Mutating a nanobody against NusG

The target was the bacterial transcription termination/antitermination protein NusG: MALKWYIVQVYSGFESKVKAALDDRIASSMHPEKFGGVVVPTEEIVELVKGKRKTSSRKFYPGYILVRMELDDETWHVINDTAKVSGFLGGREKPAPLSDEEAESILQRMEAGKLKPQPKYFFEYGDEIRVIAGPFKNFNGTVEDVNPEKGKIKVLVSIFGRSTPVELEFVQVTKL

The starting nanobody was: EVQLVESGGGLVQAGGSLRLSCVASGINISGHYMAWYRQPPGNERDWVATIGPKGTRYADSVKGRFTVSRDNAKNTLYLQMNSLEPEDTATYYCWDRLKDIWGQGTLVTVSS

Co-folded model of the target and the binder:
Amino acid sequence: MALKWYIVQVYSGFESKVKAALDDRIASSMHPEKFGGVVVPTEEIVELVKGKRKTSSRKFYPGYILVRMELDDETWHVINDTAKVSGFLGGREKPAPLSDEEAESILQRMEAGKLKPQPKYFFEYGDEIRVIAGPFKNFNGTVEDVNPEKGKIKVLVSIFGRSTPVELEFVQVTKL
Amino acid sequence: EVQLVESGGGLVQAGGSLRLSCVASGINISGHYMAWYRQPPGNERDWVATIGPKGTRYADSVKGRFTVSRDNAKNTLYLQMNSLEPEDTATYYCWDRLKDIWGQGTLVTVSS
């Protein structure tokens, strides 16, 4: 019994709902052993919301899910008859399976994101930025230091040919 | 290295109970489709139970006697076996169906 990875197109924004529906249908199907899993490719990110850290999820392949399964007429209907599923990538006669190596790379990226969620605002020392709010609006600068816990960033802003250190909030700058 | 290691097998009298463990390392099994299989002496592997995100399924021969469960904090799959019969004698294997990885098995012998 050989399970393969298949790419299934779904309506964008419905990936998690389709996963839940498929998991339910698989649990009640005649042959649940023909399925190995349903995966929504996401990574966790960290946001600063009202000064507090909040973890959320970001989909890195919107509109697609991965299904490990044995593909036959029965299992095809379990997938394709589910609401908000558009179908297998490549169609039924020419489905586009992922290799185990490709799928493993995606799964590892998901696991890495759970251990080290990426920040929504990502600034590093030396990044070029533009100030977009406050008294230094429209000046360019270079990141000197980042304080993610306070949502603060120290920037060397060029004013009259001088580099002036200025403390700003993340929302006041954008990367160039 | 990814591994599944079964333990908890041994000799038990008919009517007795055992709990098998399958400890995963190198992968997180939370939410995975996983299964228990058994291989009686001189026979092929037979399906015992499946656990997925939304439920469990059991072979007719073990329904009501065996329970599969998962402890995500310990990264361990369990098989609680009650009311054991001599026909339950086998090597028991766990299988992570998402990653297609088998354990090496643990022997259960049920004497009359």
């Amino acid at each position: 019994m050989a399970l393969k990875w298949y790419i299934v197109q779904v309506y964008s924004g419905f990936e998690s709902k389709v996963k839940a529906a498929l998991d339910d249908r698989i649990a009640s199907s005649m042959h649940p052993e023909k399925f190995g899993g349903v995966v929504v490719p996401t990574e966790e990110i960290v946001e600063l919301v009202k000064g507090k850290r909040k973890t959320s999820s970001r989909k890195f392949y919107p509109g697609y899910i991965l299904v490990r399964m044995e593909l036959d007429d029965e299992t095809w209907h379990v997938i394709n008859d589910t609401a908000k599923v558009s179908g297998f990538l490549g169609g039924r006669e020419k489905p586009a399976p992922l290799s185990d190596e490709e799928a493993e790379s995606i799964l590892q990226r998901m696991e890495a994101g759970k251990l080290k969620p990426q920040p929504k605002y990502f600034f590093e020392y030396g990044d070029e930025i533009r100030v977009i709010a406050g008294p230094f609006k429209n000046f360019n600068g270079t990141v000197e230091d980042v304080n993610p816990e306070k949502g603060k960033i120290k920037v060397l802003v060029s004013i009259f040919g001088r580099s002036t250190p200025v403390e700003l909030e993340f929302v006041q700058v954008t990367k160039l | 290295e990814v591994q599944l290691v079964e333990s908890g097998g041994g000799l038990v009298q008919a009517g007795g109970s055992l709990r098998l463990s399958c400890v995963a390392s190198g992968i997180n099994i939370s939410g995975h489709y996983m299964a228990w299989y058994r291989q009686p002496p001189g026979n092929e592997r037979d399906w015992v139970a499946t656990i997925g995100p939304k439920g469990t399924r059991y072979a007719d021969s073990v329904k009501g006697r065996f329970t599969v469960s998962r402890d995500n904090a310990k990264n361990t799959l369990y098989l609680q076996m009650n009311s054991l019969e001599p026909e339950d004698t086998a090597t028991y294997y766990c299988w992570d169906r998402l990653k297609d990885i088998w354990g090496q098995g643990t022997l259960v012998t049920v004497s009359s």

All structures and binding effects here were computed, not measured, and may be mistaken. Numbering runs sequentially along each chain, not by an antibody scheme.

In CDR1, the binder's Tyr33 hydrogen-bonded to target Asp23 and lay against Ile26, Gly36 and Gly37. In CDR2, Pro53 touched target Asp23, Lys54 formed a salt bridge with Asp24, and Arg57 hydrogen-bonded to the backbone of Ala27 and Ser29. In CDR3, Arg97 bonded to the target backbone at Glu33 and Phe35, Leu98 rested on Trp5 and Gly37 while its backbone bonded to Gly36 and Arg68, and Lys99 paired with Glu104. Each candidate was built on, and compared with, the best design so far, the incumbent.

The binder bearing Y33M+L98F was predicted to fall far short of the incumbent. No reliable pose emerged. Methionine cannot reproduce tyrosine's hydrogen bond to target Asp23, although either mutation could have been responsible.

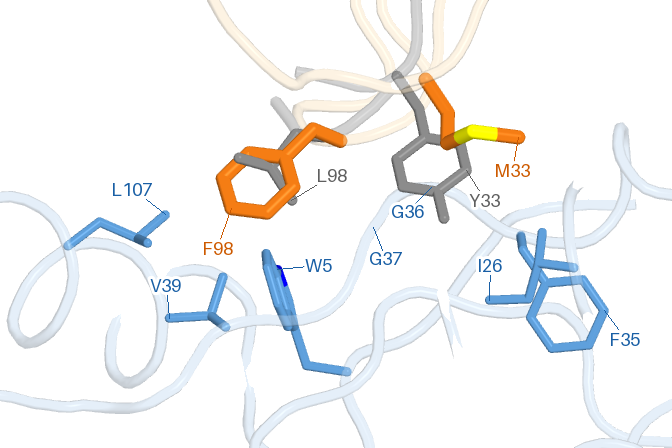
Y33M+L98F near target Trp5, Ile26 and Gly36, with old side chains gray, new ones orange and target residues blue. The close-ups each come from a single predicted structure, whose polar contacts are dashed; the text goes by what most predictions agree on, which may be fewer bonds.

The bottom line on Y33Q+L98K was much poorer predicted binding, again without a dependable pose. The pair removed an aromatic ring and put a charge where leucine had met target Trp5, plausibly weakening both nonpolar patches.

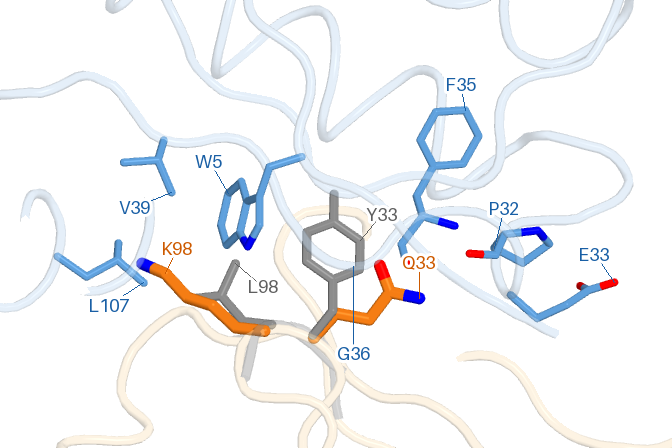
Y33Q+L98K laid onto the earlier pose, near target Trp5, Phe35 and Gly36.

For this binder, K99R was computed to be roughly neutral. Arginine kept the salt bridge to target Glu104 and also reached Leu107, while binder Arg97 traded its bond to Glu33 for packing on Leu3 and Gly36. Either positive side chain seemed to serve, and the starting design stayed.

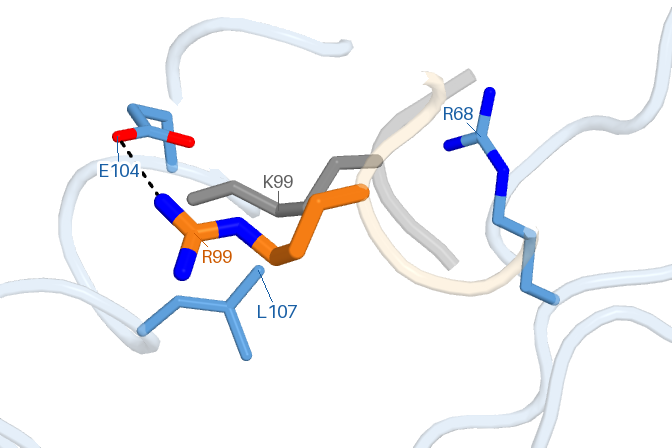
K99R beside target Arg68, Glu104 and Leu107.

Given K99D, the model expected greatly diminished binding. It could not place the binder with confidence. A negative charge replaced the partner of target Glu104, probably turning attraction into repulsion.

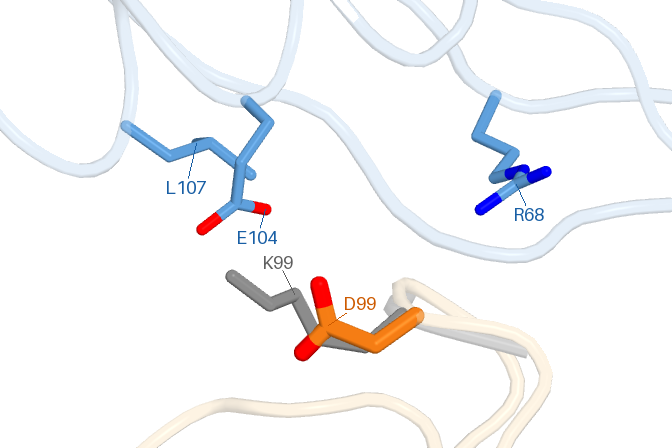
K99D laid onto the earlier pose, near target Glu104 and Leu107.

The candidate carrying N28Y+L98V badly underperformed the incumbent in the prediction. No convincing pose was found. Binder Asn28 had only grazed target Glu111, whereas Leu98 was central, so the shorter, branched valine was a suspect, though not an isolated one.

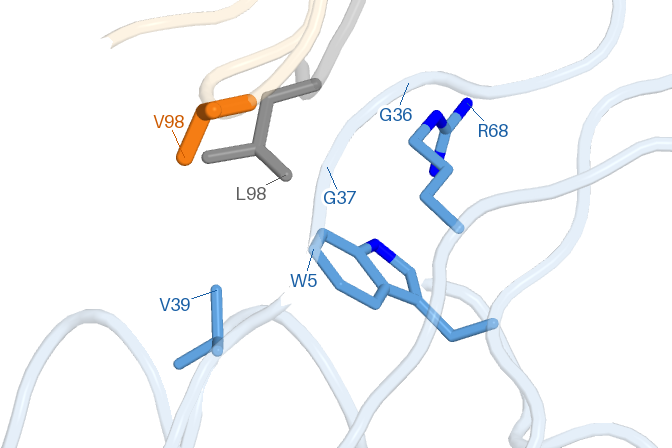
L98V near target Trp5, Gly36 and Gly37.

R97E+D100E came down to far poorer modelled binding, with no settled pose. Glutamate cannot donate the hydrogen bonds that Arg97 had given the target backbone, and it brought negative charge toward target Glu33. Binder Asp100 had only brushed Arg68, but its share of the loss was unknown.

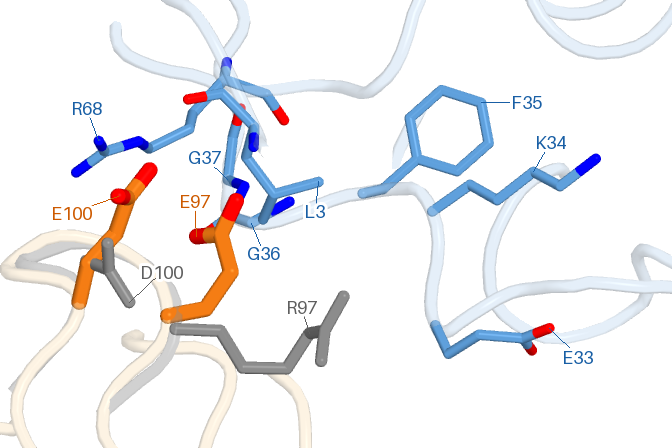
R97E+D100E laid onto the earlier pose, near target Glu33, Phe35 and Arg68.

R57K+L98F was predicted to hinder binding. Lys57 kept the bond to target Ser29 but not to Ala27. Phe98 extended its packing to target Val39 and Leu107, yet lost the backbone pairing with Gly36, suggesting that extra nonpolar contact did not make up for the missing hydrogen bonds.

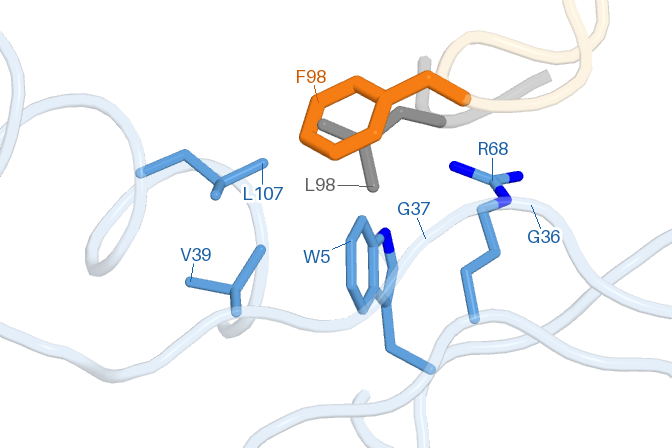
L98F among target Trp5, Gly36, Val39 and Leu107.

With G52T+K99R, the model expected improved binding, and this candidate became the incumbent. Arg99 again met target Glu104 and Leu107. Binder Tyr33 gained contact with Phe35 and Leu98 with Val39, while Arg57 lost its hydrogen bonds and Pro53 left Asp23. Since K99R alone had been neutral, G52T or the combination probably mattered. Neither glycine nor threonine at 52 touched the target steadily, so the contacts offered no direct explanation.

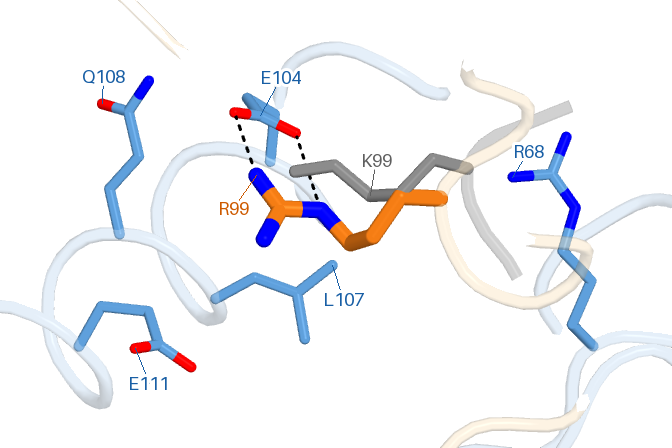
K99R near target Glu104, Leu107 and Glu111.

The binder bearing Y33V+R99H was computed to trail the incumbent by a wide margin. Its pose was uncertain. Valine lacks the ring and hydroxyl that had engaged target Ile26 and Asp23, and histidine, short and mostly uncharged, is a poor salt-bridge partner for Glu104. Either could have sufficed.

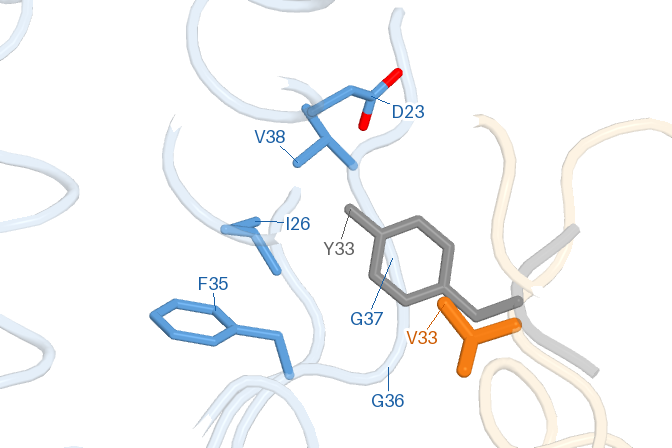
Y33V near target Asp23, Ile26 and Phe35.

The verdict on L98P was much poorer predicted binding, without a trustworthy pose. Proline has no backbone NH and restricts the loop, so it probably disrupted the pairing with target Gly36, besides giving up leucine's reach toward Trp5.

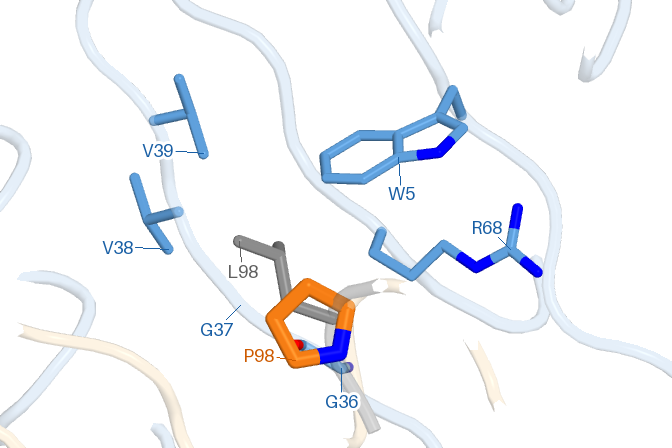
L98P near target Trp5, Gly36 and Gly37.

For this binder, Y33A severely hindered modelled binding. No credible pose remained. This single mutation isolated the tyrosine, whose bond to target Asp23 and broad cover over Ile26 and Phe35 through Gly37 a methyl group could not replace.

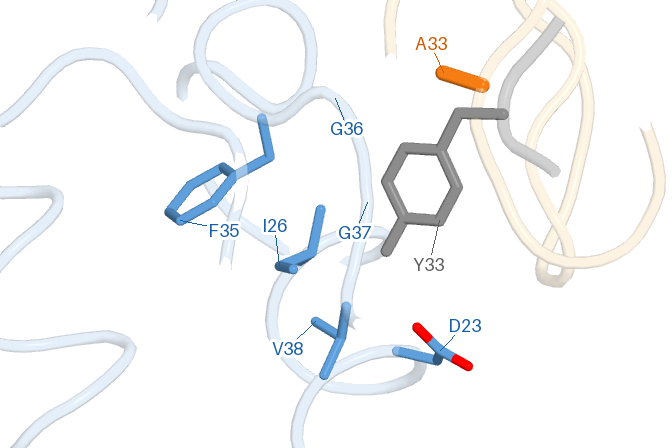
Y33A near target Asp23, Ile26 and Gly36.

Given K54G, the model expected better binding, and the mutation was carried forward. The salt bridge to target Asp24 disappeared and glycine only skimmed that helix, but binder Pro53 regained contact with Asp23. Removing the side chain may have let the loop settle, and exposed salt bridges often contribute little.

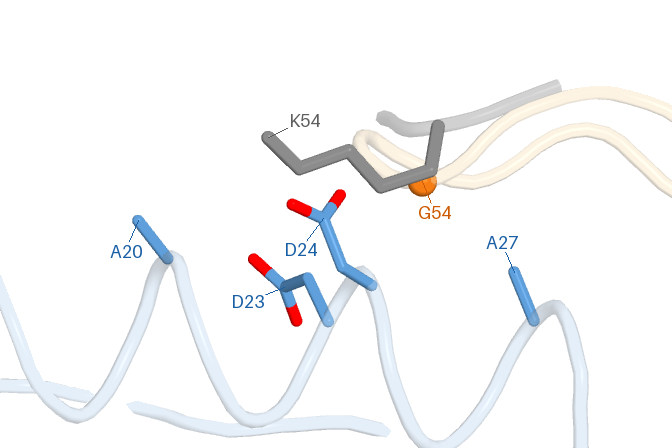
K54G beside target Asp23, Asp24 and Ala27.

The candidate with N28Y+G54Y was predicted to do far worse than the incumbent. Binder Tyr28 bonded through its backbone to target Glu111 and touched Lys114, while Tyr54 lay against Ala20, Asp23 and Asp24. These added contacts did not explain the loss. Bulk at 54 may have been unwelcome, but N28Y had also appeared in an earlier setback.

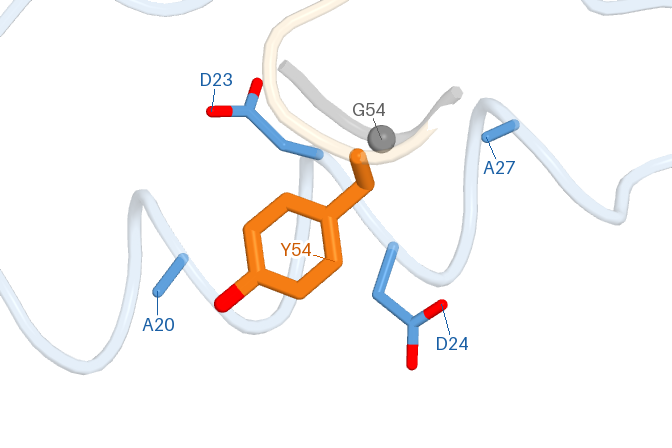
G54Y against target Ala20, Asp23 and Asp24.

The bottom line on R57K+R97G was improved predicted binding, making it the incumbent. The pose shifted. Lys57 bonded to the backbone of target Ser29, where arginine had been left only touching Pro32. Gly97 gave up arginine's bonds to target Glu33 and Phe35, and its backbone bonded to Arg68. Binder Trp47 and Thr50 came onto Pro32, with Trp47 also meeting Glu33, while Leu98 left Gly37 and Val39 and Arg99 left Leu107. Losing the long side chain may have permitted this reseating, but neither mutation was tested alone.

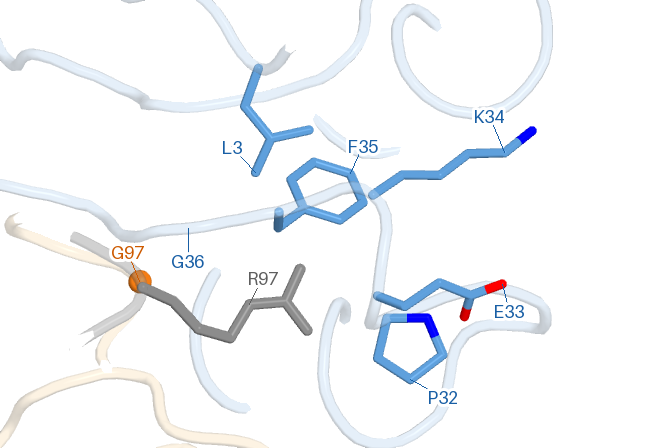
R97G near target Pro32, Glu33 and Phe35.

G31H+G97F was computed to hinder binding heavily, leaving no firm pose. Binder Gly31 had made no steady contact, while Gly97 had bonded to target Arg68. A rigid ring at 97 may not have fitted the shifted interface, though either glycine might have been needed for loop shape.

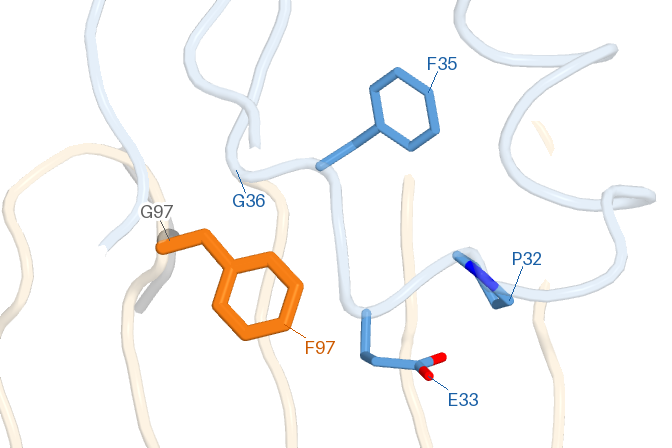
G97F near target Pro32, Glu33 and Phe35.

With G55F+L98V, the model expected sharply diminished binding. Where glycine had grazed target Ala27, Phe55 covered Asp23, Ile26 and Ala27. Binder Thr52 lost the hold it had by then acquired on Asp23 and Ala27, and Thr50 left Pro32. Val98 kept Trp5 and the Gly36 pairing and reached Leu107, but lost its bond to Arg68. Binder Asp100 gained a salt bridge to Arg68 and Arg99 regained Leu107, apparently too little to offset what may have been a displaced CDR2.

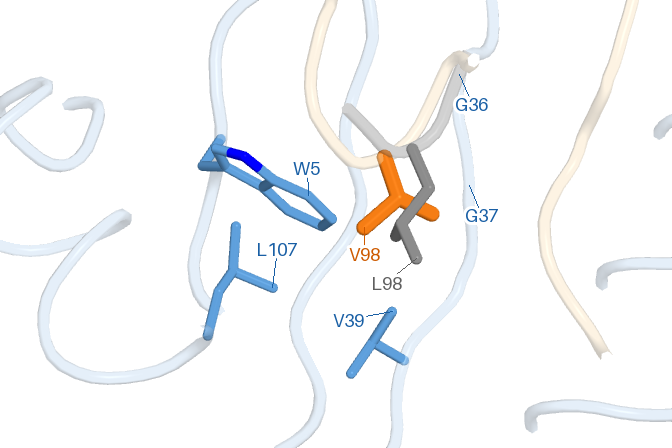
L98V near target Trp5, Gly36 and Leu107.

The best design carried G52T+K54G+R57K+R97G+K99R and was predicted to bind far better than the start, with a confidently modelled interface: EVQLVESGGGLVQAGGSLRLSCVASGINISGHYMAWYRQPPGNERDWVATITPGGTKYADSVKGRFTVSRDNAKNTLYLQMNSLEPEDTATYYCWDGLRDIWGQGTLVTVSS

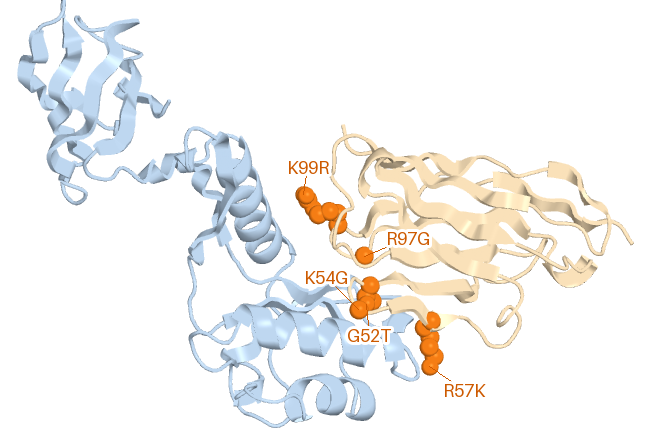
The final complex, target pale blue and binder pale orange, with side chains that differ from the start as orange spheres.

Against this face of NusG, the predictions favored three binder anchors: tyrosine at 33, bonding to target Asp23 and covering Ile26 and Phe35 through Gly37; leucine at 98, resting on Trp5 with its backbone bonded to Gly36 and Arg68; and arginine or lysine at 99, facing Glu104. Around them, they favored glycine at 54 and, as parts of paired mutations, threonine at 52 against the target's Asp23 helix, lysine at 57 reaching Ser29, and glycine at 97, with binder Trp47 and Thr50 seated on Pro32. They disfavored removing the ring at 33, proline at 98 and negative charge at 99. Candidates with glutamate at 97 or new aromatics at 28, 54, 55, 97 or 98 also scored poorly, though always alongside another mutation, and sometimes despite touching more of the target.